Antibody Fv design against a Brevundimonas RICIN domain-containing protein

The target is a RICIN domain-containing protein from Brevundimonas, possibly a single domain of it: MIRAILPSLLLAALATPSSAQEMGSHERGFYGGDYQIISRMNDLCLNVSGGRIHEGAVLITWDCVGTDNERFRAERVGPDGDMRLTIAGRDGLFCVDTPWQQGQQLRLARCQSGSPAQTWRFTGREPFAIRGAYGFCINIEGQRQTRGTRVIAWRCSDEPNEAWTFNPVR

The starting Fv, numbered sequentially along each chain, is: VH: EVQLVESGGGLIQPGGSLRLSCAASGLINSLPAMHWVRQAPGKGLEWVSVLTALGKTYYADSVKGRFTISRNNSKNTLYLQMNSLRAEDTAIYYCARPTPNGGLSWGQGTLVTVSS VL: DIQMTQSPSSVSASVGDRVTITCRASQGINDFLAWYQQKPGKAPQLLIYAASSLQSGVPPRFSGSGSGTDFTLTITSLQPEDFASYYCQQLLSVTPITFGGGTKVEIK

The predicted pose of the binder on its target:
């Protein structure tokens, strides 16, 4: 069996820099730094309404402005790619927490180890669907383009209002 | 305390081109929507263009097809490329961005004069 | 697009006067409204956001009110530094943002 690929494999080594660079951008894990979580649909940031980070604070879309209430961390919480989305408040660490009922607004809750409601999985490639418990995704209510729109838990639908991009912020 | 500083204005003949710059030091990495707004002498404020966080662009009908908004993130700079300039494009051009509480924060503007 | 109608276009007033400027939106914008002050040769400066919230450093003689479609800026005791142009701007939609036509407050 003649493999004319031996010379062509050396030509495939010519793709090494390009391949490594492309793999790096696709397979990079999340750093220990902050991210804005930006809707691909309307170019607005996931935002803690009212600016104060506390138990029960609700999530909306708002202009990306770099303030603390739009800066999240994505932290691995198990071997299978499960993540939590955390944000630091004056009174401790808070997590994005999914409600049990479809259509209810996402809230912050104090981070609790092992909580299914605070466990997320990013699906596919960026822009990610962010899938939580109960088969829900992080969803922009009504696919609205306006600031101040509620961010809700909704059955994952592959629609643009469930597609999110993570932007590192220092 | 973001500062916006426009430059590149000047005197140009009709049909000419100019590129305006807006230095937005310390801001671009947070990807704010960036606007150009102009004001003709003695007139009100007129929105010109926006570049959104993920790079979508929108233009006023009066400049569509002639003006192009863009940015260079590594230089923290917003641009407005203005082609096929007309006398009615004469204005002070401001760059502006949303503030956390709402409203706009403005640069000081750069004057563009289109005259024979 | 959301049209903003501002009136009056100009006001002649004396120091100490009360000045009222109105702005009407072509559709409901809740409280997503800003007011700017612009002095001659200067860029606009944010005065009021969210219809009624004063920007840091703005004197309490300025107040904003209204919601929905009808909004008012009030200066309760006009000072020499308040002779300027004033603009409202809707904050609900950003593609495009839209401004009122402006109000010039002049010395009588």
């Amino acid at each position: 069996m003649i493999r004319a690929i031996l010379p062509s494999l050396l030509l495939a080594a010519l793709a090494t820099p390009s391949s490594a660079q492309e793999m790096g951008s696709h397979e990079r894990g999340f750093y220990g730094g902050d991210y804005q979580i930006i809707s691909r649909m309307n170019d607005l940031c996931l935002n803690v309404s009212g600016g104060r980070i506390h138990e029960g604070a609700v999530l909306i879309t708002w202009d990306c402005v770099g303030t603390d209430n739009e800066r999240f961390r994505a932290e691995r919480v198990g071997p299978d790619g499960d993540m939590r989305l955390t944000i630091a408040g004056r009174d401790g660490l808070f997590c994005v927490d999914t409600p049990w009922q479809q259509g209810q607004q996402l809230r912050l809750a104090r981070c609790q180890s092992g909580s299914p409601a605070q466990t997320w999985r990013f699906t596919g490639r960026e822009p990610f669907a962010i899938r939580g418990a109960y088969g829900f995704c992080i969803n922009i209510e009504g696919q609205r383009q306006t600031r101040g729109t509620r961010v809700i838990a909704w059955r994952c639908s592959d629609e643009p209002n469930e597609a999110w991009t993570f932007n590192p912020v220092r | 305390e973001v500062q916006l500083v426009e430059s590149g204005g000047g005197l140009i003949q009709p049909g000419g081109s100019l590129r305006l710059s807006c230095a937005a030091s310390g801001l671009i990495n947070s990807l704010p929507a960036m606007h150009w707004v102009r004001q003709a002498p003695g007139k009100g404020l007129e929105w010109v263009s926006v570049l959104t966080a993920l790079g979508k662009t929108y233009y006023a009908d009066s400049v569509k097809g002639r003006f192009t908004i863009s940015r260079n993130n590594s230089k923290n700079t917003l641009y407005l490329q203005m082609n096929s300039l007309r006398a009615e494009d004469t204005a002070i051009y401001y760059c502006a961005r949303p503030t956390p509480n709402g409203g706009l924060s403005w640069g000081q503007g750069t004057l563009v004069t289109v005259s024979s | 697009d959301i049209q903003m109608t501002q009136s009056p276009s100009s006001v002649s007033a004396s120091v100490g006067d009360r000045v009222t400027i109105t702005c009407r939106a072509s559709q409901g914008i809740n409280d997503f409204l800003a007011w700017y002050q612009q002095k001659p040769g200067k860029a606009p400066q944010l005065l009021i956001y969210a219809a009624s919230s004063l920007q840091s450093g703005v004197p309490p003689r300025f107040s904003g009110s209204g919601s929905g479609t009808d909004f008012t800026l009030t200066i309760t005791s006009l000072q020499p530094e308040d002779f300027a142009s004033y603009y409202c701007q809707q904050l609900l939609s950003v593609t495009p943002i839209t401004f009122g036509g402006g109000t010039k407050v002049e010395i009588k």

Every structure and binding effect described here is a computational prediction rather than a measurement.

The first variant, heavy G55K + K56N, likely loses on binding to the starting sequence by a wide margin. In CDR-H2, heavy G55 only grazes target D43, while heavy K56 forms a salt bridge with D43 and hydrogen bonds to the backbone of target R40 and M41. The variant has no reliable modelled pose. Asparagine is short and neutral, so it cannot keep the salt bridge, and a lysine one position earlier may be badly placed to take over. The starting sequence remains the parent sequence, the one on which new variants are built.

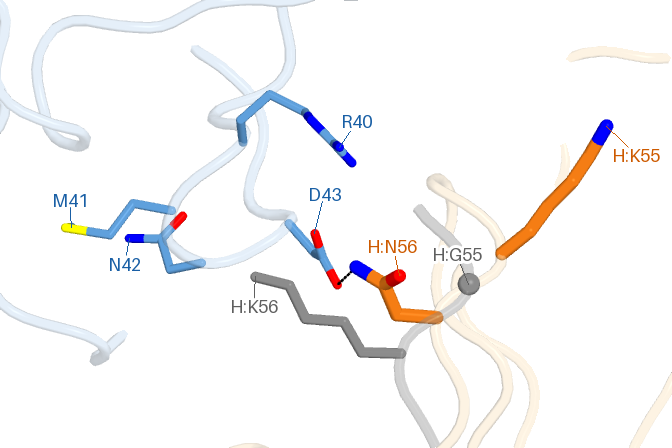
Heavy G55K + K56N beside target R40, M41, N42 and D43, with old side chains in gray, new ones in orange and target residues in blue. In every panel, a dashed line is a polar contact in that particular model; a bond that most other predictions lack is treated as absent in the text.

For heavy S30N + light F32K, predicted binding moves sharply downward. In the parent sequence, heavy S30 in CDR-H1 hydrogen bonds through its backbone to target Q36, and light F32 in CDR-L1 rests against target W62 and R147. No dependable pose emerges for the variant. A lysine at light 32 would replace a hydrophobic contact with a positive charge near R147, a plausible cost, though the heavy substitution may also contribute.

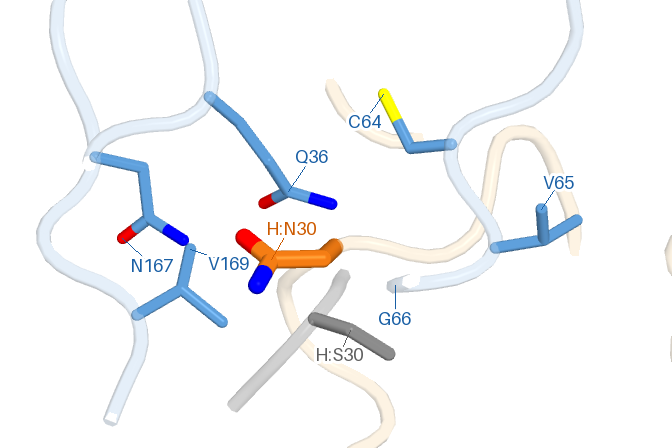
Heavy S30N, overlaid on the parent pose, near target Q36, V65, G66 and V169.

Heavy L54P + light F32W is predicted to weaken the interaction greatly. Heavy L54 in CDR-H2 lies against target I38, R40, D43 and T165, and its backbone hydrogen bonds to D43. Proline has less reach and no backbone NH, while tryptophan may be too large for the space light F32 occupies beside target W62. The variant cannot be placed with confidence, so both explanations are inferences.

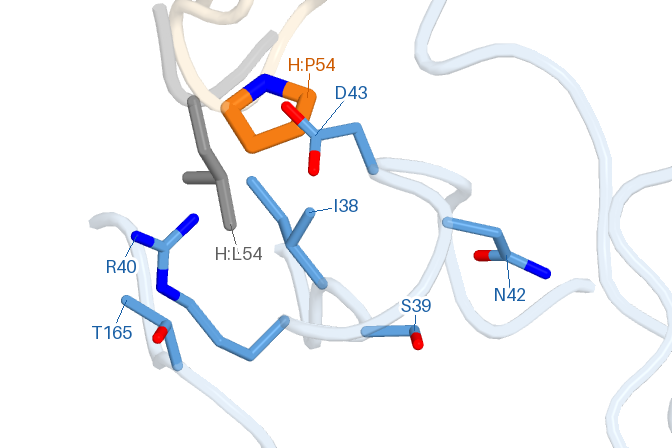
Heavy L54P, overlaid on the parent pose, among target I38, R40, D43 and T165.

Heavy A53H + K56Y seems to hurt computed binding badly. The small heavy A53 fits against target I38 and D43, where a histidine ring could be crowded. Tyrosine at heavy 56 gives up the charge that pairs with D43. Again the complex has no trustworthy pose, and either change could be responsible.

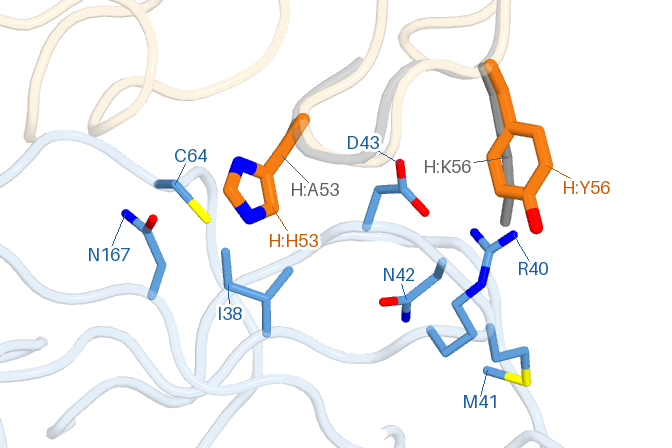
Heavy A53H + K56Y, overlaid on the parent pose, near target I38, R40, M41 and D43.

Against the parent sequence, heavy L31F + P100R likely loses heavily on binding. Heavy L31 in CDR-H1 contacts target N167. Heavy P100 in CDR-H3 sits against target V65 and T67, with a backbone hydrogen bond to W62. Both replacements are larger, and arginine brings charge and flexibility to a spot held by a compact, rigid ring. With no settled pose, their effects cannot be separated.

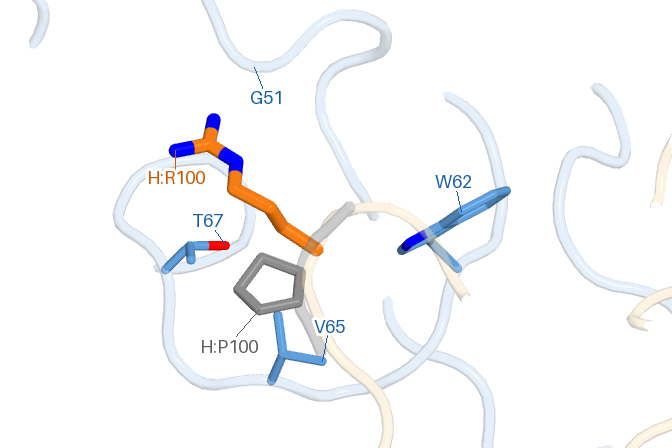
Heavy P100R with target G51, W62, V65 and T67.

With heavy S30V + light F32L, the direction of predicted binding is upward. Heavy V30 keeps the backbone hydrogen bond to target Q36 and adds packing against V65, G66 and V169, a largely nonpolar patch that probably suits valine better than serine. Light L32 still contacts target W62 but no longer R147, which now meets light V94 in CDR-L3. The gain belongs to the pair, and both substitutions enter the parent sequence.

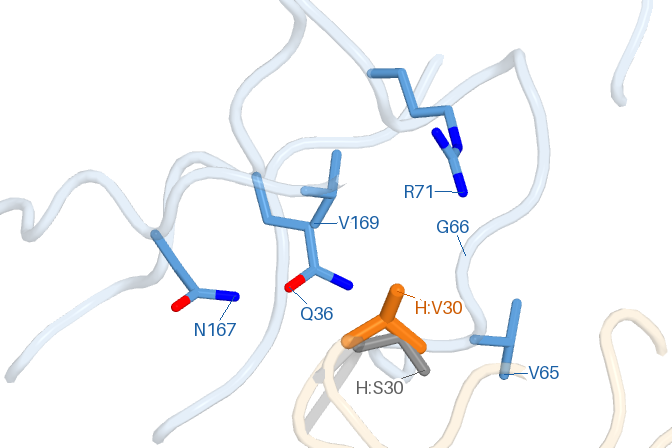
Heavy S30V with target Q36, V65, G66 and V169.

Heavy P100F + N101Y leaves the predicted interaction about where it is. Heavy F100 retains the backbone hydrogen bond to target W62 and the contact with T67, and trades V65 for G51. Heavy Y101, like the asparagine before it, only brushes W62. Elsewhere, heavy L54 loses its packing against target T165, and light L91 its packing against R147. The added aromatic bulk appears to bring no net benefit, and neither substitution is kept.

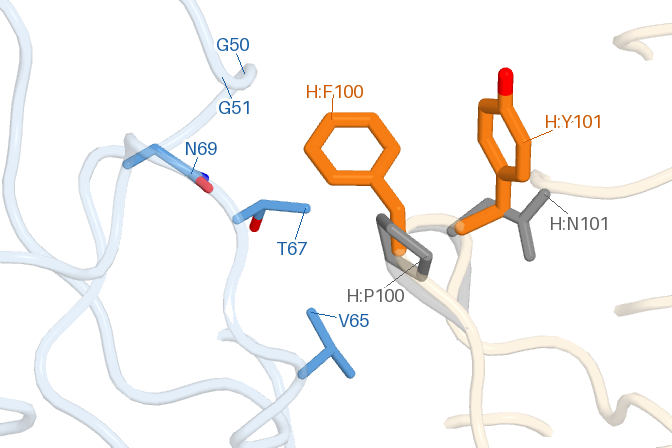
Heavy P100F + N101Y near target G51, V65 and T67.

Heavy N29Y + P100V looks very harmful to modelled binding. Heavy N29 in CDR-H1 has a backbone hydrogen bond to target N167, whereas Y29 lies against target R71 instead. Heavy V100 keeps T67 but loses V65 and the hydrogen bond to W62. Heavy P98 picks up V65, but heavy K56 loses its bond to target M41 and light V94 leaves R147. Losses across several loops suggest that the whole Fv sits less well.

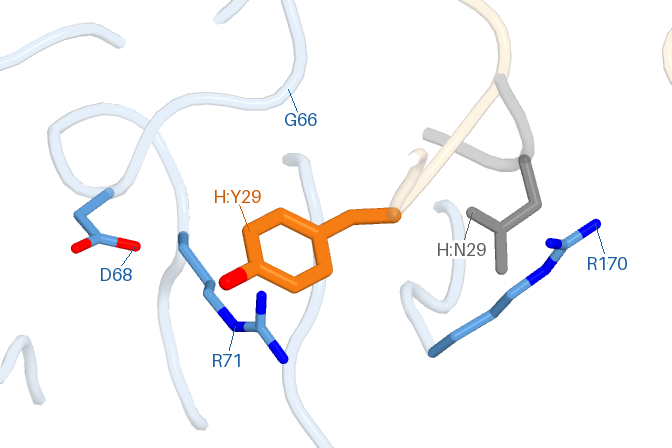
Heavy N29Y near target G66, D68, R71 and R170, with the parent overlaid on the variant's pose.

Heavy L54I + G102Y likely falls far behind the parent sequence on binding, and yields no reliable pose. Isoleucine preserves the hydrophobicity of heavy L54 but branches closer to the backbone, which may alter its fit against target I38 and T165. Heavy G102 in CDR-H3 skims target W62, D63 and R147, and there may be no room there for a tyrosine ring.

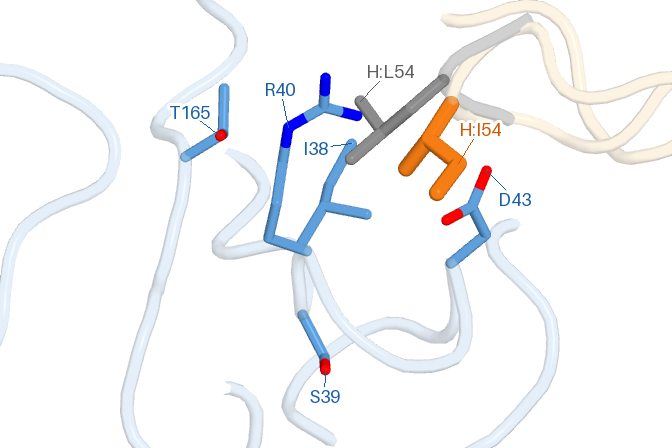
Heavy L54I, overlaid on the parent pose, among target I38, R40, D43 and T165.

Heavy V30S + L54S sends predicted binding steeply downward, with no pose that can be trusted. Serine presumably gives up the packing of heavy V30 against target V65, G66 and V169, and of heavy L54 against I38 and T165. The starting sequence binds in the model with serine at heavy 30, so suspicion falls mainly on the loss of the leucine.

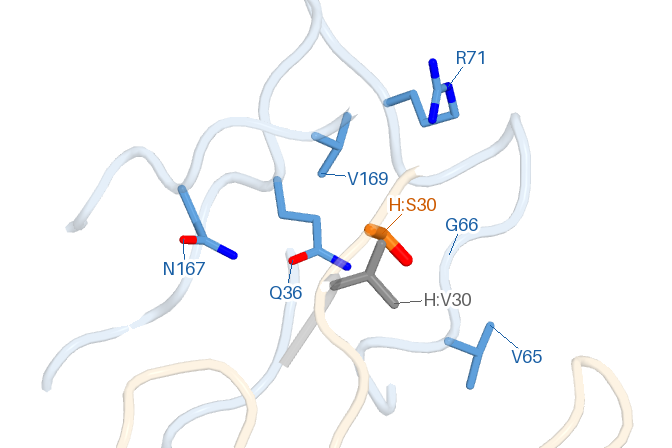
Heavy V30S with target Q36, V65, G66 and V169.

Heavy P100F + light L92R is expected to weaken the interaction. Heavy F100 holds the hydrogen bond to target W62 but lacks the proline's packing against V65 and T67. In CDR-L3, light R92 still touches target T146 but loses the backbone-to-backbone hydrogen bond that L92 makes with R147, and light V94 also loses R147. Since heavy P100F is part of an earlier tie, light L92R is the likelier cause, perhaps because it puts one arginine near another.

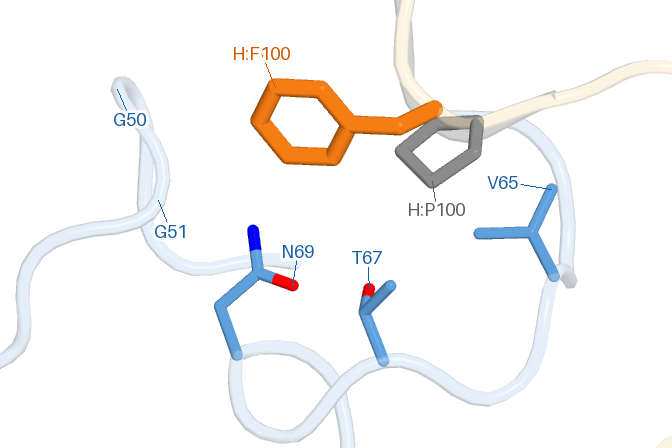
Heavy P100F near target G51, V65 and T67.

Heavy P32S + K56R seems to help predicted binding. Heavy P32 in CDR-H1 has little contact with target C64, whereas S32 hydrogen bonds to its backbone. Heavy R56 preserves the lysine's salt bridge with target D43 and its bonds to the R40 and M41 backbone, and likewise sits near the positive charge of R40. Heavy L31 gains a backbone hydrogen bond to target Q36 and packing against I38, and heavy R97 bonds to the V65 backbone, although heavy L54 loses its bond to D43. The new contacts suggest that CDR-H1 settles better without the proline, but the two changes are not tested apart. Both join the parent sequence.

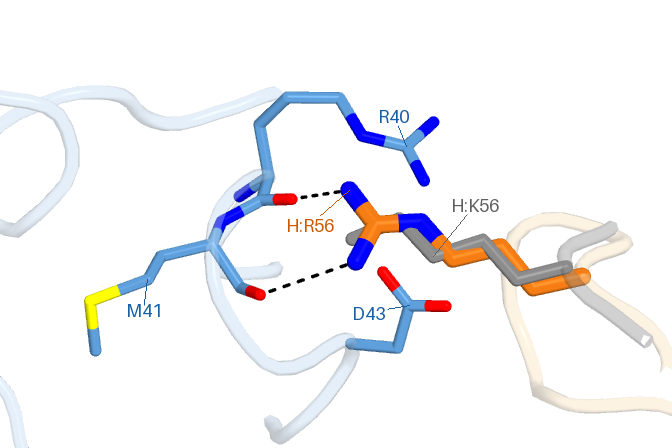
Heavy K56R with target R40, M41 and D43.

Against this parent sequence, heavy A33V + G102R likely loses a great deal of binding. Heavy A33 in CDR-H1 scarcely reaches target C64, while V33 packs against D63 and forms a backbone hydrogen bond with C64. Heavy R102 presses against target W62, where glycine makes only light contact, and heavy P100 loses its hydrogen bond to W62. Despite the added contacts, a large side chain at heavy 102 may displace CDR-H3, which would also fit the tyrosine result.

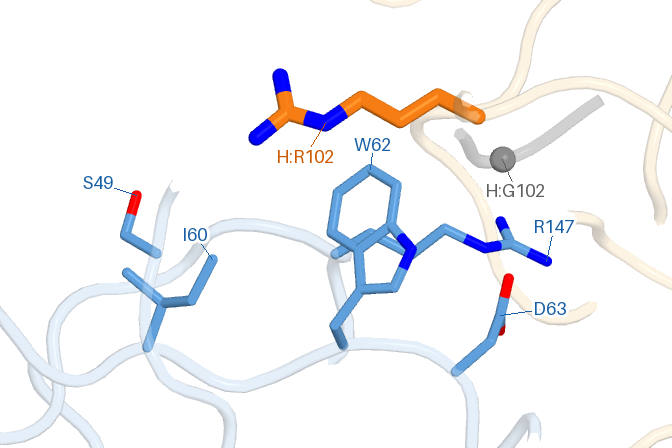
Heavy G102R near target W62, D63 and R147.

For heavy I28G + light S93V, predicted binding goes up. Heavy 28 in CDR-H1 has no persistent target contact as either isoleucine or glycine. Light S93 in CDR-L3 has none either, and V93 only grazes target T146. The contacts do not explain the gain, though a change in loop shape is possible. Both substitutions are kept.

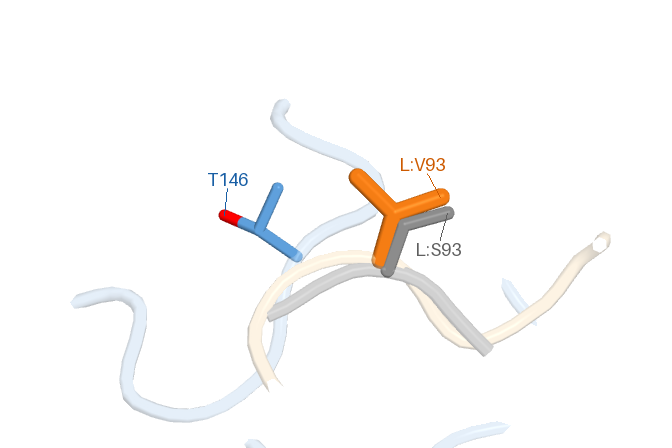
Light S93V beside target T146.

The best design overall carries heavy I28G + S30V + P32S + K56R and light F32L + S93V. It is predicted to bind far better than the starting Fv, with a confidently modelled interface: VH: EVQLVESGGGLIQPGGSLRLSCAASGLGNVLSAMHWVRQAPGKGLEWVSVLTALGRTYYADSVKGRFTISRNNSKNTLYLQMNSLRAEDTAIYYCARPTPNGGLSWGQGTLVTVSS VL: DIQMTQSPSSVSASVGDRVTITCRASQGINDLLAWYQQKPGKAPQLLIYAASSLQSGVPPRFSGSGSGTDFTLTITSLQPEDFASYYCQQLLVVTPITFGGGTKVEIK

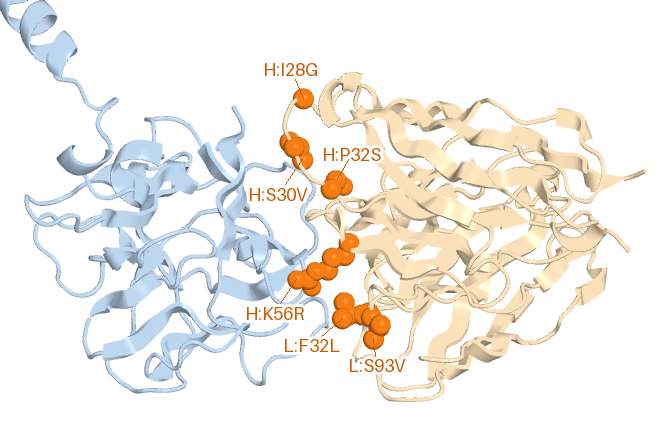
The final complex, with the target in pale blue, the Fv in pale orange and side chains that differ from the start as orange spheres.

The predictions favor a long, positive side chain at heavy 56 to pair with target D43, supported by a hydrogen bond from heavy T52. Beside these, they favor a small residue at heavy 53 and leucine at heavy 54, which covers target I38 and T165. In CDR-H1, heavy N29 and L31 make backbone bonds to target N167 and Q36, a small hydrophobe suits heavy 30 near G66, and a small hydrogen-bond donor suits heavy 32 at the C64 backbone. Along target W62 to T67, the preferred CDR-H3 keeps heavy R97, P98 and P100, with glycine at heavy 102. The light chain contributes leucine at 32 against target W62, and L91, L92 and V94 around T146 and R147.

Because every variant changes two positions, the cautions are inferences. The predictions disfavor removing the charge at heavy 56, replacing heavy L54, adding bulk at heavy 53 or 102, and placing positive side chains near target R147. Added packing does not appear to pay when backbone hydrogen bonds to target W62 or R147 are lost along with it.